Mutating a minibinder against Vogesella UmuD

The target was the SOS response protein UmuD from Vogesella.

Target sequence: MKLALISRPALAGFPSPAADLPTDELDLNTLLCPDRMATFFLRARGDALIDCGIQDGDLLILNKGLTPRHGDLVVYWQDSGFVVRLLRHSGGKVWLGHRDARQRWRDLPPPSHFDAMLWGVVVGMARQLRRHKGKDDEHAA

Starting minibinder: SPALEMPPEDLERLATSFIAAVKKNRASRHPEVRVRLKIYLEQARRTPEIPESIIEQLEALLAE

This is the structural model for those sequences.
Amino acid sequence: MKLALISRPALAGFPSPAADLPTDELDLNTLLCPDRMATFFLRARGDALIDCGIQDGDLLILNKGLTPRHGDLVVYWQDSGFVVRLLRHSGGKVWLGHRDARQRWRDLPPPSHFDAMLWGVVVGMARQLRRHKGKDDEHAA
Amino acid sequence: SPALEMPPEDLERLATSFIAAVKKNRASRHPEVRVRLKIYLEQARRTPEIPESIIEQLEALLAE
Repeated sequence: MKLALISRPALAGFPSPAADLPTDELDLNTLLCPDRMATFFLRARGDALIDCGIQDGDLLILNKGLTPRHGDLVVYWQDSGFVVRLLRHSGGKVWLGHRDARQRWRDLPPPSHFDAMLWGVVVGMARQLRRHKGKDDEHAA
Repeated sequence: SPALEMPPEDLERLATSFIAAVKKNRASRHPEVRVRLKIYLEQARRTPEIPESIIEQLEALLAE
């Protein structure tokens, strides 16, 4: 059972009868991500994600319109910064995993208000590689 | 924890769209919206390129 994901999609996509929610046209997914087809970038700092193939300086490509699935790298806000975690389904629950400073894999449950903290699914990565310097080579072959 | 940085022009664009959506839907008091407003405000305050007017609008929505 995808408790957090099921709860979040249901809460986000289902009008609430609670007095604090706006009308039936309020969709939290649309409201939280008004440019819902946007692909955007985040720059990685540090090496905590090396096991996921992400190095310092990598440019992560995010899609805000995807529903996270098992095996996705997701970006969300935690404490005072964006973090990237591996989303896993195990034991009927959703887990967010990373490698800690002791090189141990840690899986934690999603935080409260995960929908508001979620910024997207990582769909790609760009890494700038050193390329040609100014070219003085003019020979045809 | 690793740090991720959003380019300033992406932050400005996304924050501007979010502010407009919150105002249009009168959603500033919704708990999930307030969480996202605080995240944008924290990012904007750390980003010198962001116009002060964006910071002021985020603060005003959070004061409602």

All structures here were computed, so every effect on binding is a prediction rather than a measurement.

1. The first candidate combined E5Y, L14M and I39V. Binder Glu5 had formed a salt bridge with target Arg45, Leu14 had touched target Phe40, and Ile39 had rested on target Trp77, Met117 and Trp119. With these mutations, predicted binding ended up far worse. No reliable complex emerged, leaving the responsible mutation unknown.

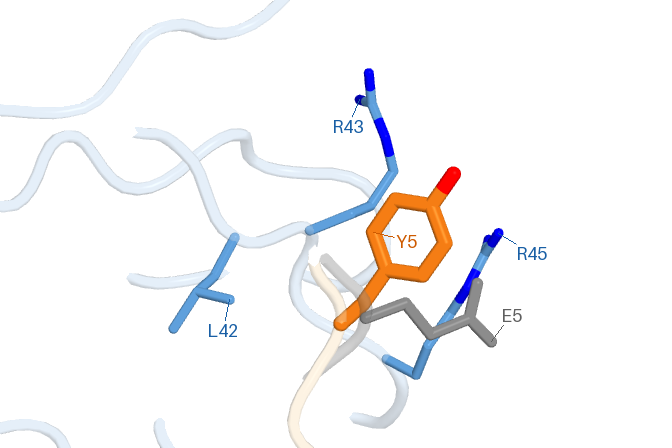
E5Y overlaid on the earlier pose, with the old side chain gray, the new one orange, and target Leu42, Arg43 and Arg45 blue. Throughout, dashed lines are the polar contacts of just the one model drawn; only those that persist from model to model count as bonds in the text.

2. L4E replaced a binder leucine nestled among target Leu42, Ala44, Leu60, Phe82 and nearby valines. Modeled binding strength seemed far lower than for the incumbent, still the starting design. The binder's placement became uncertain, probably because burying a charge in this hydrophobic pocket was costly.

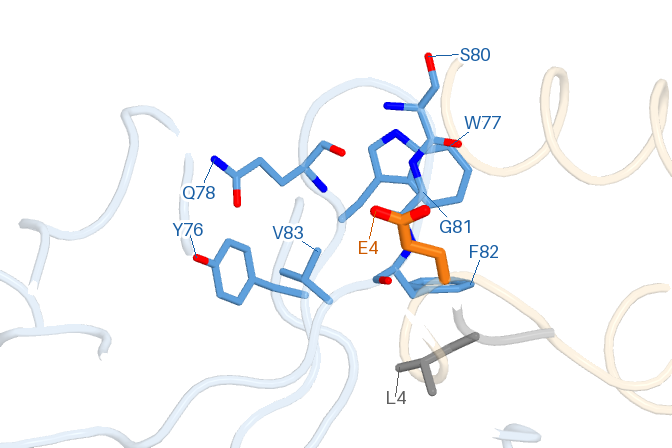
L4E overlaid on the earlier pose, near target Trp77, Phe82 and Val83.

3. E32L and E42P removed two binder glutamates, hydrogen bonded respectively to target His113 and Ala116 and to target Ser80. Under this pair, the interface was predicted to become much weaker. No dependable pose remained. Proline, which disrupts helices, was the likelier cause.

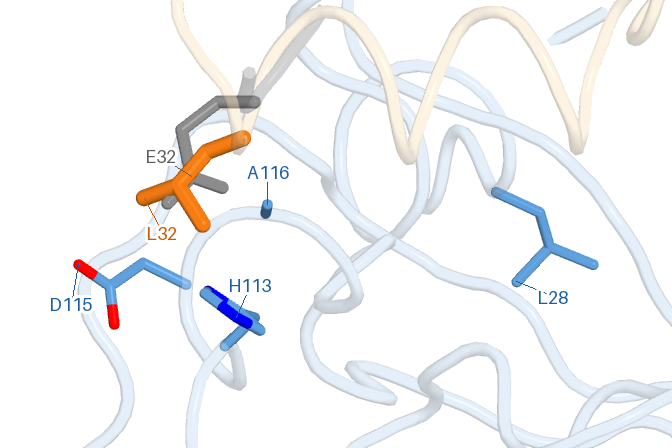
E32L beside target Leu28, His113, Asp115 and Ala116.

4. E32K reversed the charge of binder Glu32, which had touched target Leu28, His113 and Ala116. The candidate ended up with far better predicted binding and became the incumbent. The lysine gave up the glutamate's hydrogen bonds but formed a salt bridge with target Asp115, suggesting that an acid had been poorly suited to this neighborhood.

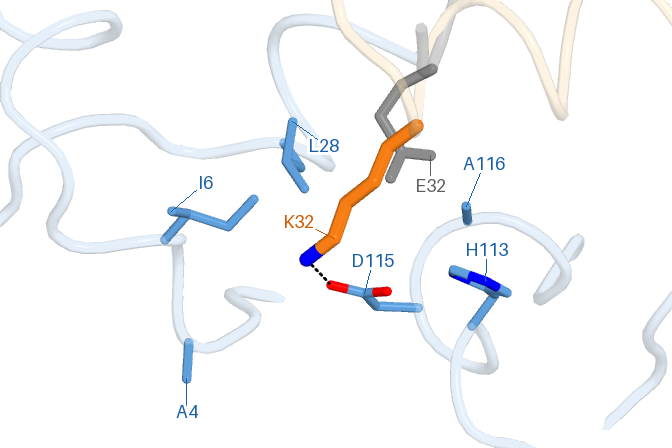
E32K beside target Leu28, His113, Asp115 and Ala116.

5. F18Y, K32L and V33I altered binder residues that had, respectively, touched target Leu32, paired with Asp115 and grazed Leu31. Computed binding strength seemed level with the incumbent's, and the mutations were not kept. The new leucine lay against target His113 and Ala116, while the other two made no lasting contact. Removing the glutamate may therefore have mattered more than gaining the salt bridge.

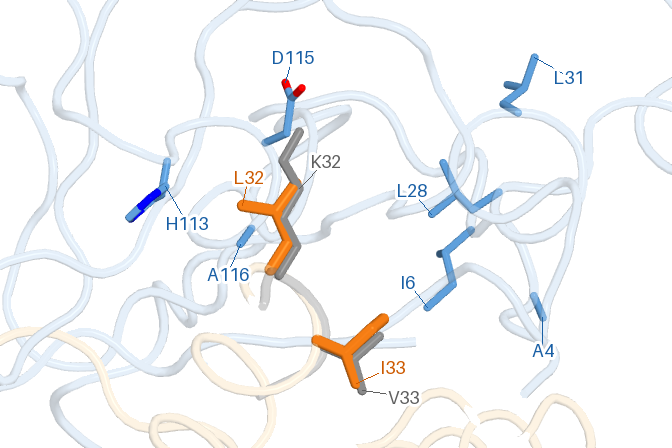
K32L and V33I near target Leu31, His113, Asp115 and Ala116.

6. I39A and E42S shortened two binder side chains on target Trp77, the first also touching target Trp119 and the second Ser80. Under these mutations, the modeled interface became much weaker. The binder found no clear position, plausibly because small residues left the tryptophans uncovered.

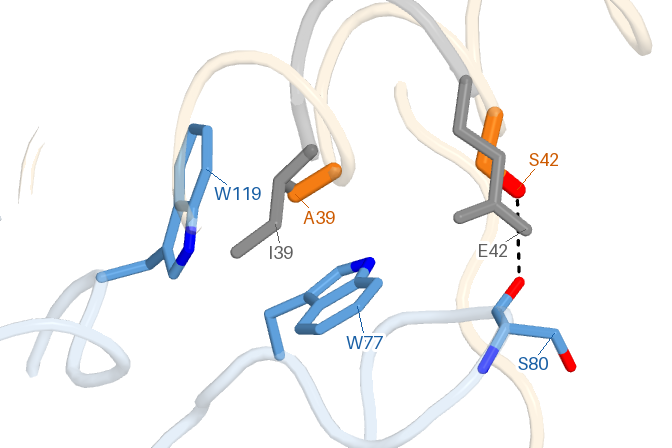
I39A and E42S beside target Trp77, Ser80 and Trp119.

7. D10V, V33Y and R36Y came together. Binder Asp10 had hydrogen bonded to the target backbone at Phe41, and binder Arg36 at Ala116 and Leu118, while Val33 had brushed target Leu31. Predicted binding ended up far worse. The complex was poorly defined, perhaps through lost hydrogen bonds or crowding by the tyrosines.

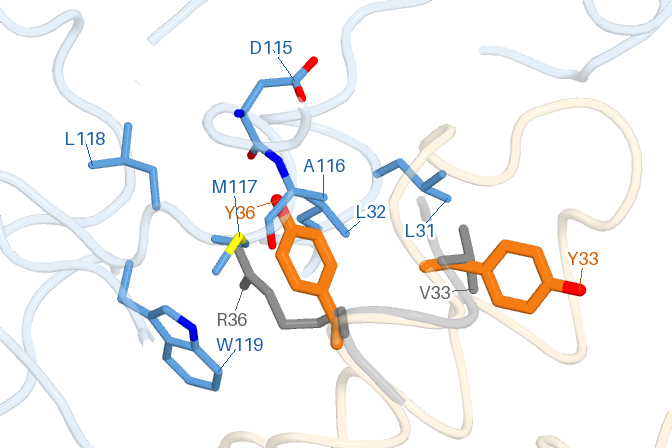
R36Y and V33Y overlaid on the earlier pose, near target Leu31, Ala116, Leu118 and Trp119.

8. V35I enlarged a binder valine resting on target Ala116. Predicted binding strength seemed level with that of the incumbent, which was retained. The isoleucine also reached target His113 and Met117, but the added contact brought no evident benefit.

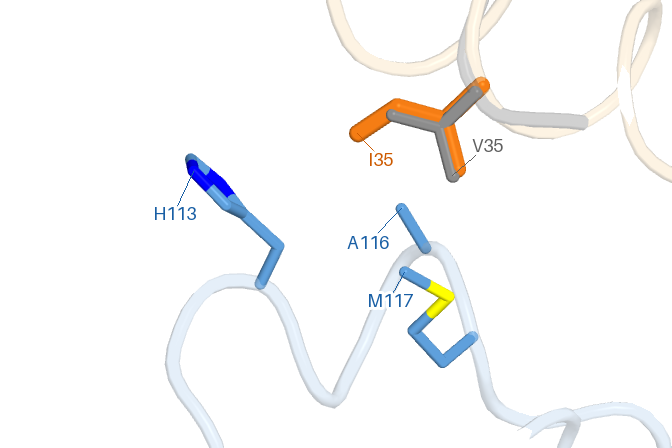
V35I beside target His113, Ala116 and Met117.

9. M6F and N25Y replaced a binder methionine lying among target Phe40, Leu42, Phe82 and Trp119, and an asparagine skimming target Leu31. Under this pair, the interface was expected to become far weaker. No trustworthy arrangement emerged; a rigid ring may have fitted poorly where flexible methionine had lain.

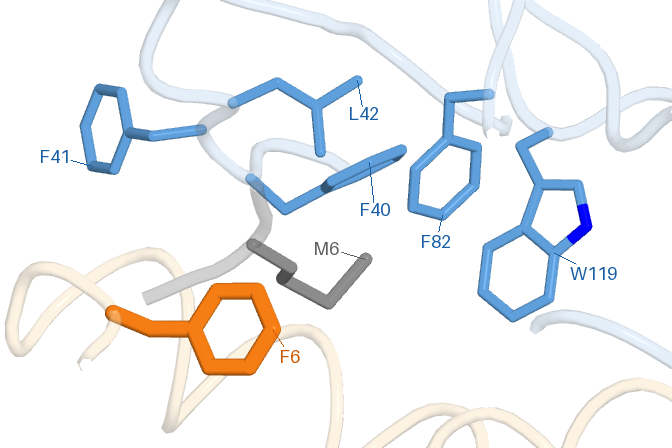
M6F overlaid on the earlier pose, among target Phe40, Leu42, Phe82 and Trp119.

10. R13K, I39L and Y40V spanned both interface helices. Binder Arg13 had hydrogen bonded to the target backbone at Met37 and Thr39, while binder Ile39 and Tyr40 had shared target Trp119. The candidate ended up binding far worse in the prediction. Without a reliable pose, lost hydrogen bonds could not be distinguished from poorer packing.

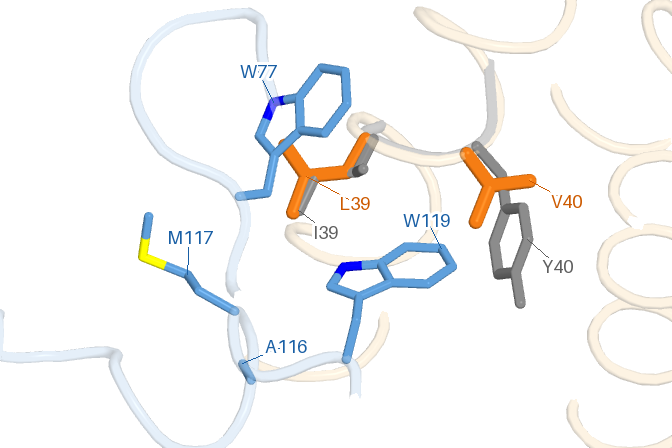
I39L and Y40V overlaid on the earlier pose, near target Trp77 and Trp119.

11. E5D shortened binder Glu5, which had lain along target Arg45 and paired backbones with target Arg43. Computed binding strength seemed far lower than the incumbent's. Aspartate kept the salt bridge and backbone bond but lost the packing against Arg45, and binder Met6 and Asp10 left target Phe40. Side-chain length apparently mattered even with charge conserved.

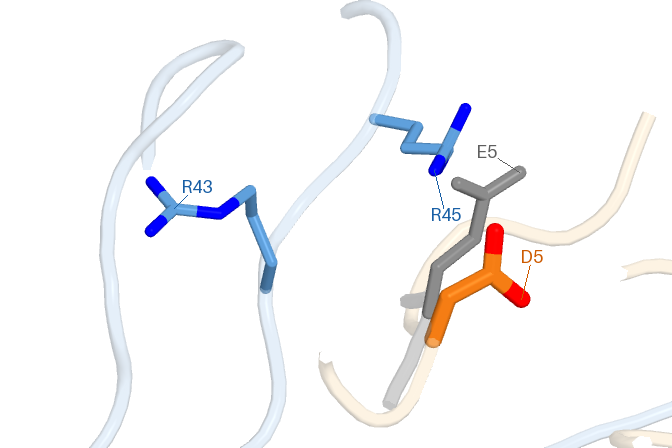
E5D beside target Arg43 and Arg45.

12. M6I, D10I and H30L followed. Binder Met6 had occupied the target's aromatic cluster, Asp10 had engaged target Phe40 and Phe41, and binder His30 had lacked a stable partner. Under these mutations, the predicted interface became weaker. Ile6 lost target Phe40 and Trp119, and Ile10 touched target Phe41 without a hydrogen bond. Either loss could have contributed.

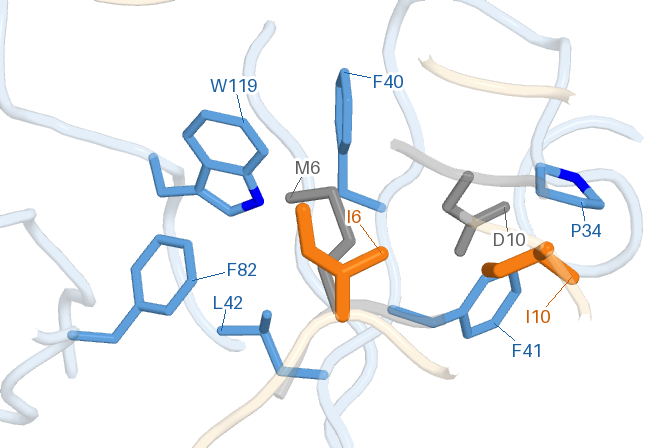
M6I and D10I near target Phe40, Phe41, Leu42, Phe82 and Trp119.

13. E5D, at the contact with target Arg45, was paired with H30N, at a binder position without steady contacts. Modeled binding ended up far worse. The pose was unresolved, but E5D alone had already sufficed for a large decline.

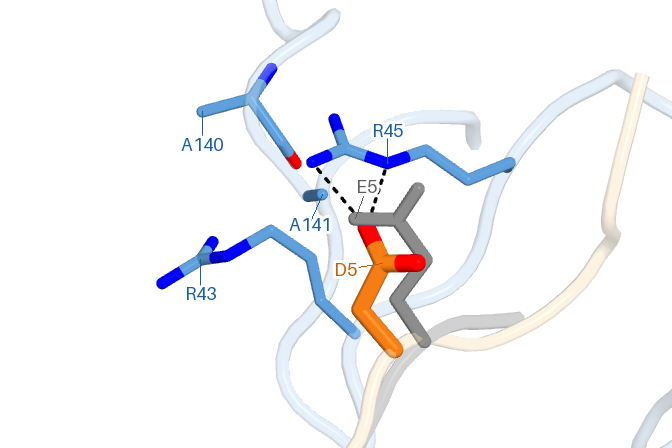
E5D with target Arg43 and Arg45.

14. P7D, E42I and Q43M changed binder residues that had touched, respectively, target Phe41, Trp77 with Ser80, and Trp77 with Phe82. Predicted binding strength seemed higher than the incumbent's, and all three were carried forward. Asp7 only grazed target Phe41, Ile42 kept target Trp77 without the bond to Ser80, and Met43 additionally reached target Trp119. Nonpolar cover probably suited these rings, although no mutation was tested alone.

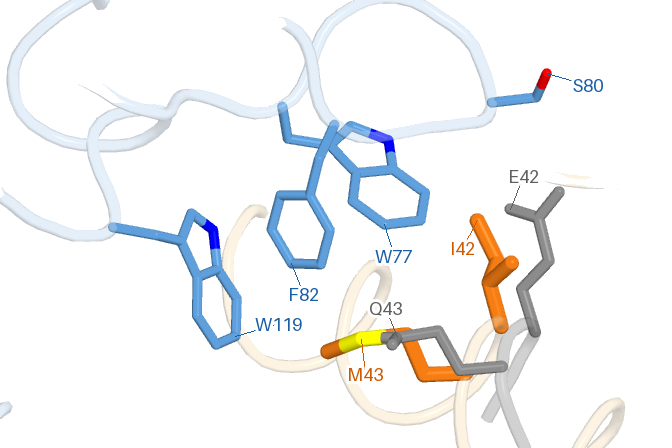
Q43M and E42I beside target Trp77, Ser80, Phe82 and Trp119.

15. L4N and R36K replaced the binder's pocket-filling leucine and the arginine bonded to target Ala116 and Leu118. Under this pair, the computed interface became much weaker. Asn4 hydrogen bonded to the backbone of target Phe82 but filled less of the pocket, and neighboring binder residues released target Arg45. Lys36 lost the bond to target Ala116 and sat near positively charged target Lys64. Both mutations plausibly carried a cost.

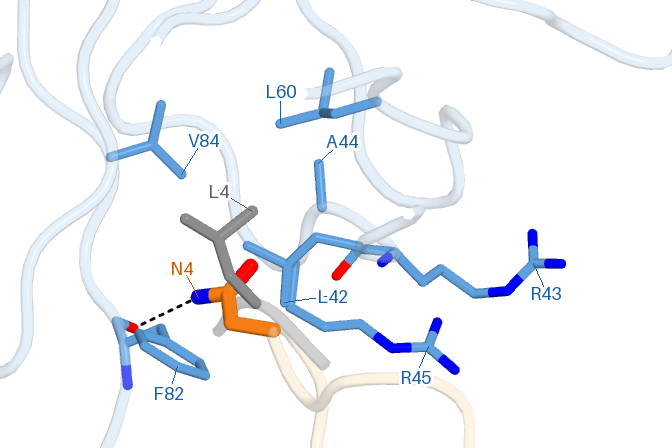
L4N among target Leu42, Ala44, Arg45, Leu60 and Phe82.

16. M6I, L14E and R36K altered the binder's methionine in the aromatic cluster, its leucine on target Phe40 and Lys64, and its backbone-binding arginine. Predicted binding ended up worse. Glu14 gained a salt bridge with target Lys64, but Ile6 retained only target Leu42 and binder Lys36 made no hydrogen bonds to the target. The losses presumably outweighed the new charge pair.

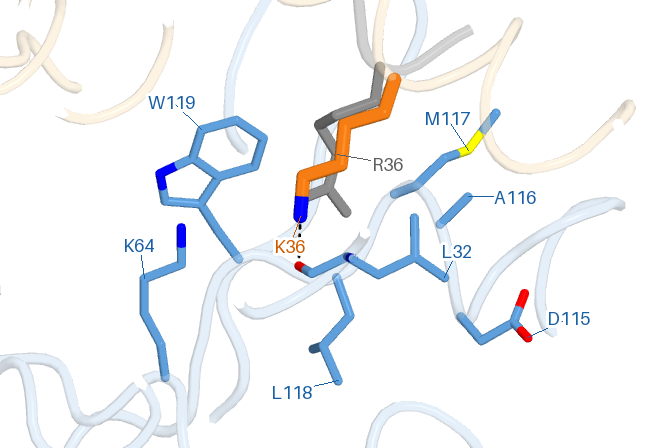
R36K near target Leu32, Lys64, Ala116, Leu118 and Trp119.

17. L14Y and V35I enlarged the binder's leucine on target Phe40 and Lys64 and its valine on target Ala116. Modeled binding strength seemed higher than the incumbent's, and both were kept. In a shifted pose, Tyr14 rested on target Phe40 and hydrogen bonded to the Phe41 backbone, taking over from binder Asp10. Ile35 added target His113 and Met117, and binder Asp7 paired with target Arg43. Since V35I alone had been neutral in an earlier background, the tyrosine was the likelier contributor.

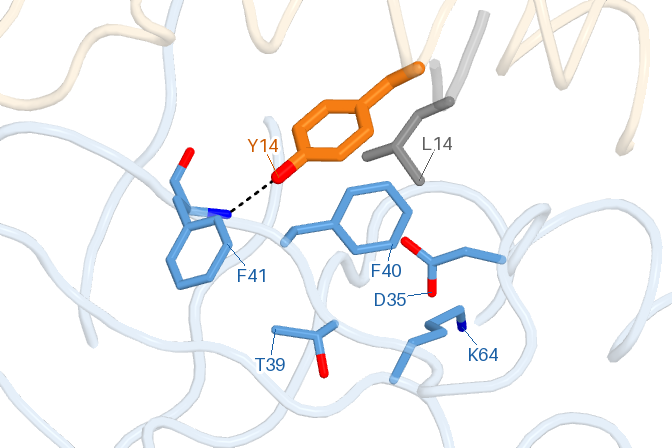
L14Y beside target Phe40, Phe41 and Lys64.

18. F18D, R36A and M43R replaced a binder phenylalanine without lasting contacts, the arginine bonded to target Ala116 and Leu118, and the methionine on target Trp77, Phe82 and Trp119. Under these mutations, the interface was predicted to become far weaker. The pose moved: binder Ala36 lacked the hydrogen bonds, binder Arg43 touched only target Trp77, and binder Lys32 lost its salt bridge. A loosened grip by the second helix was a likely explanation.

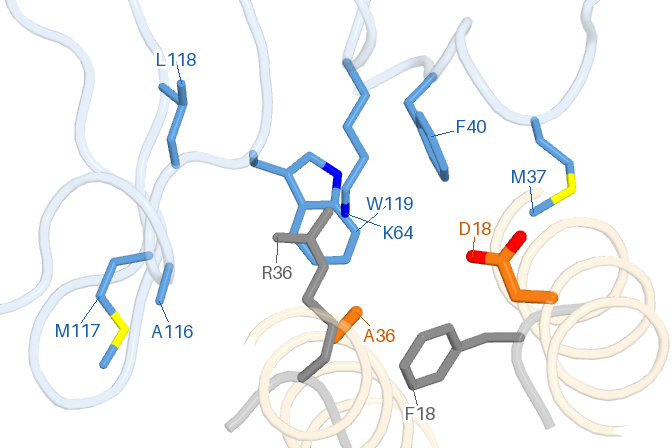
R36A and F18D near target Met37, Phe40, Ala116, Leu118 and Trp119.

19. M43L exchanged the binder methionine spanning target Trp77, Phe82 and Trp119. Predicted binding ended up about as good as before, and the incumbent stayed. Leucine kept the first two rings, suggesting that reaching the third from here was dispensable.

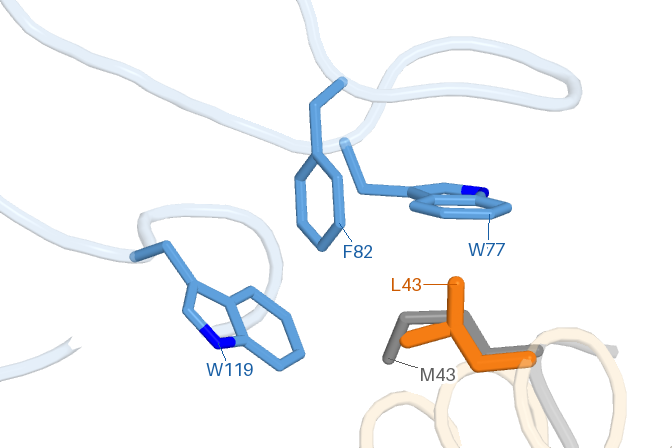
M43L beside target Trp77, Phe82 and Trp119.

The best design was candidate 17, carrying P7D, L14Y, E32K, V35I, E42I and Q43M. It was predicted to bind far better than the starting design.

Final sequence: SPALEMDPEDLERYATSFIAAVKKNRASRHPKVRIRLKIYLIMARRTPEIPESIIEQLEALLAE

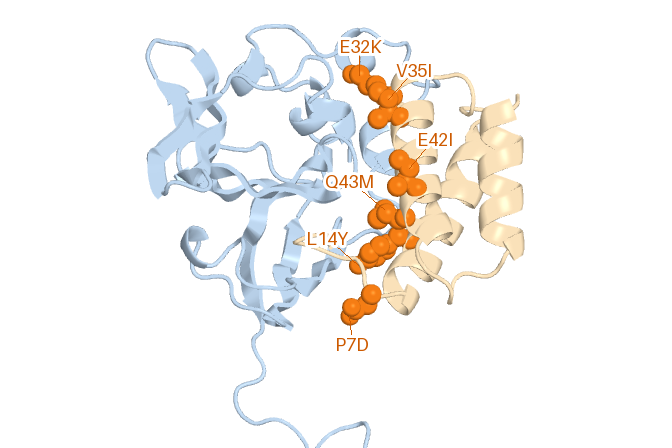
The final complex, with the target pale blue, the binder pale orange and side chains differing from the start as orange spheres.

In the binder's opening loop, the predictions favored leucine at position 4 for the hydrophobic pocket, glutamate at 5 along target Arg45, and flexible methionine at 6 against target Phe82 and Trp119. In the helices, they favored tyrosine at 14, combining packing with a hydrogen bond, and arginine at 36, bonding to the target backbone. Position 32 suited lysine, or apparently leucine, better than an acid near target Asp115. The surface around target Trp77 was best served by substantial nonpolar residues: isoleucine at 39 and 42, and methionine or leucine at 43.

The predictions most directly disfavored an acid at binder position 4 or 32 and a shorter acid at 5. From combined mutations only, they also argued against replacing binder Met6 or Arg36, shrinking the residues over the tryptophans, and placing proline in the second helix.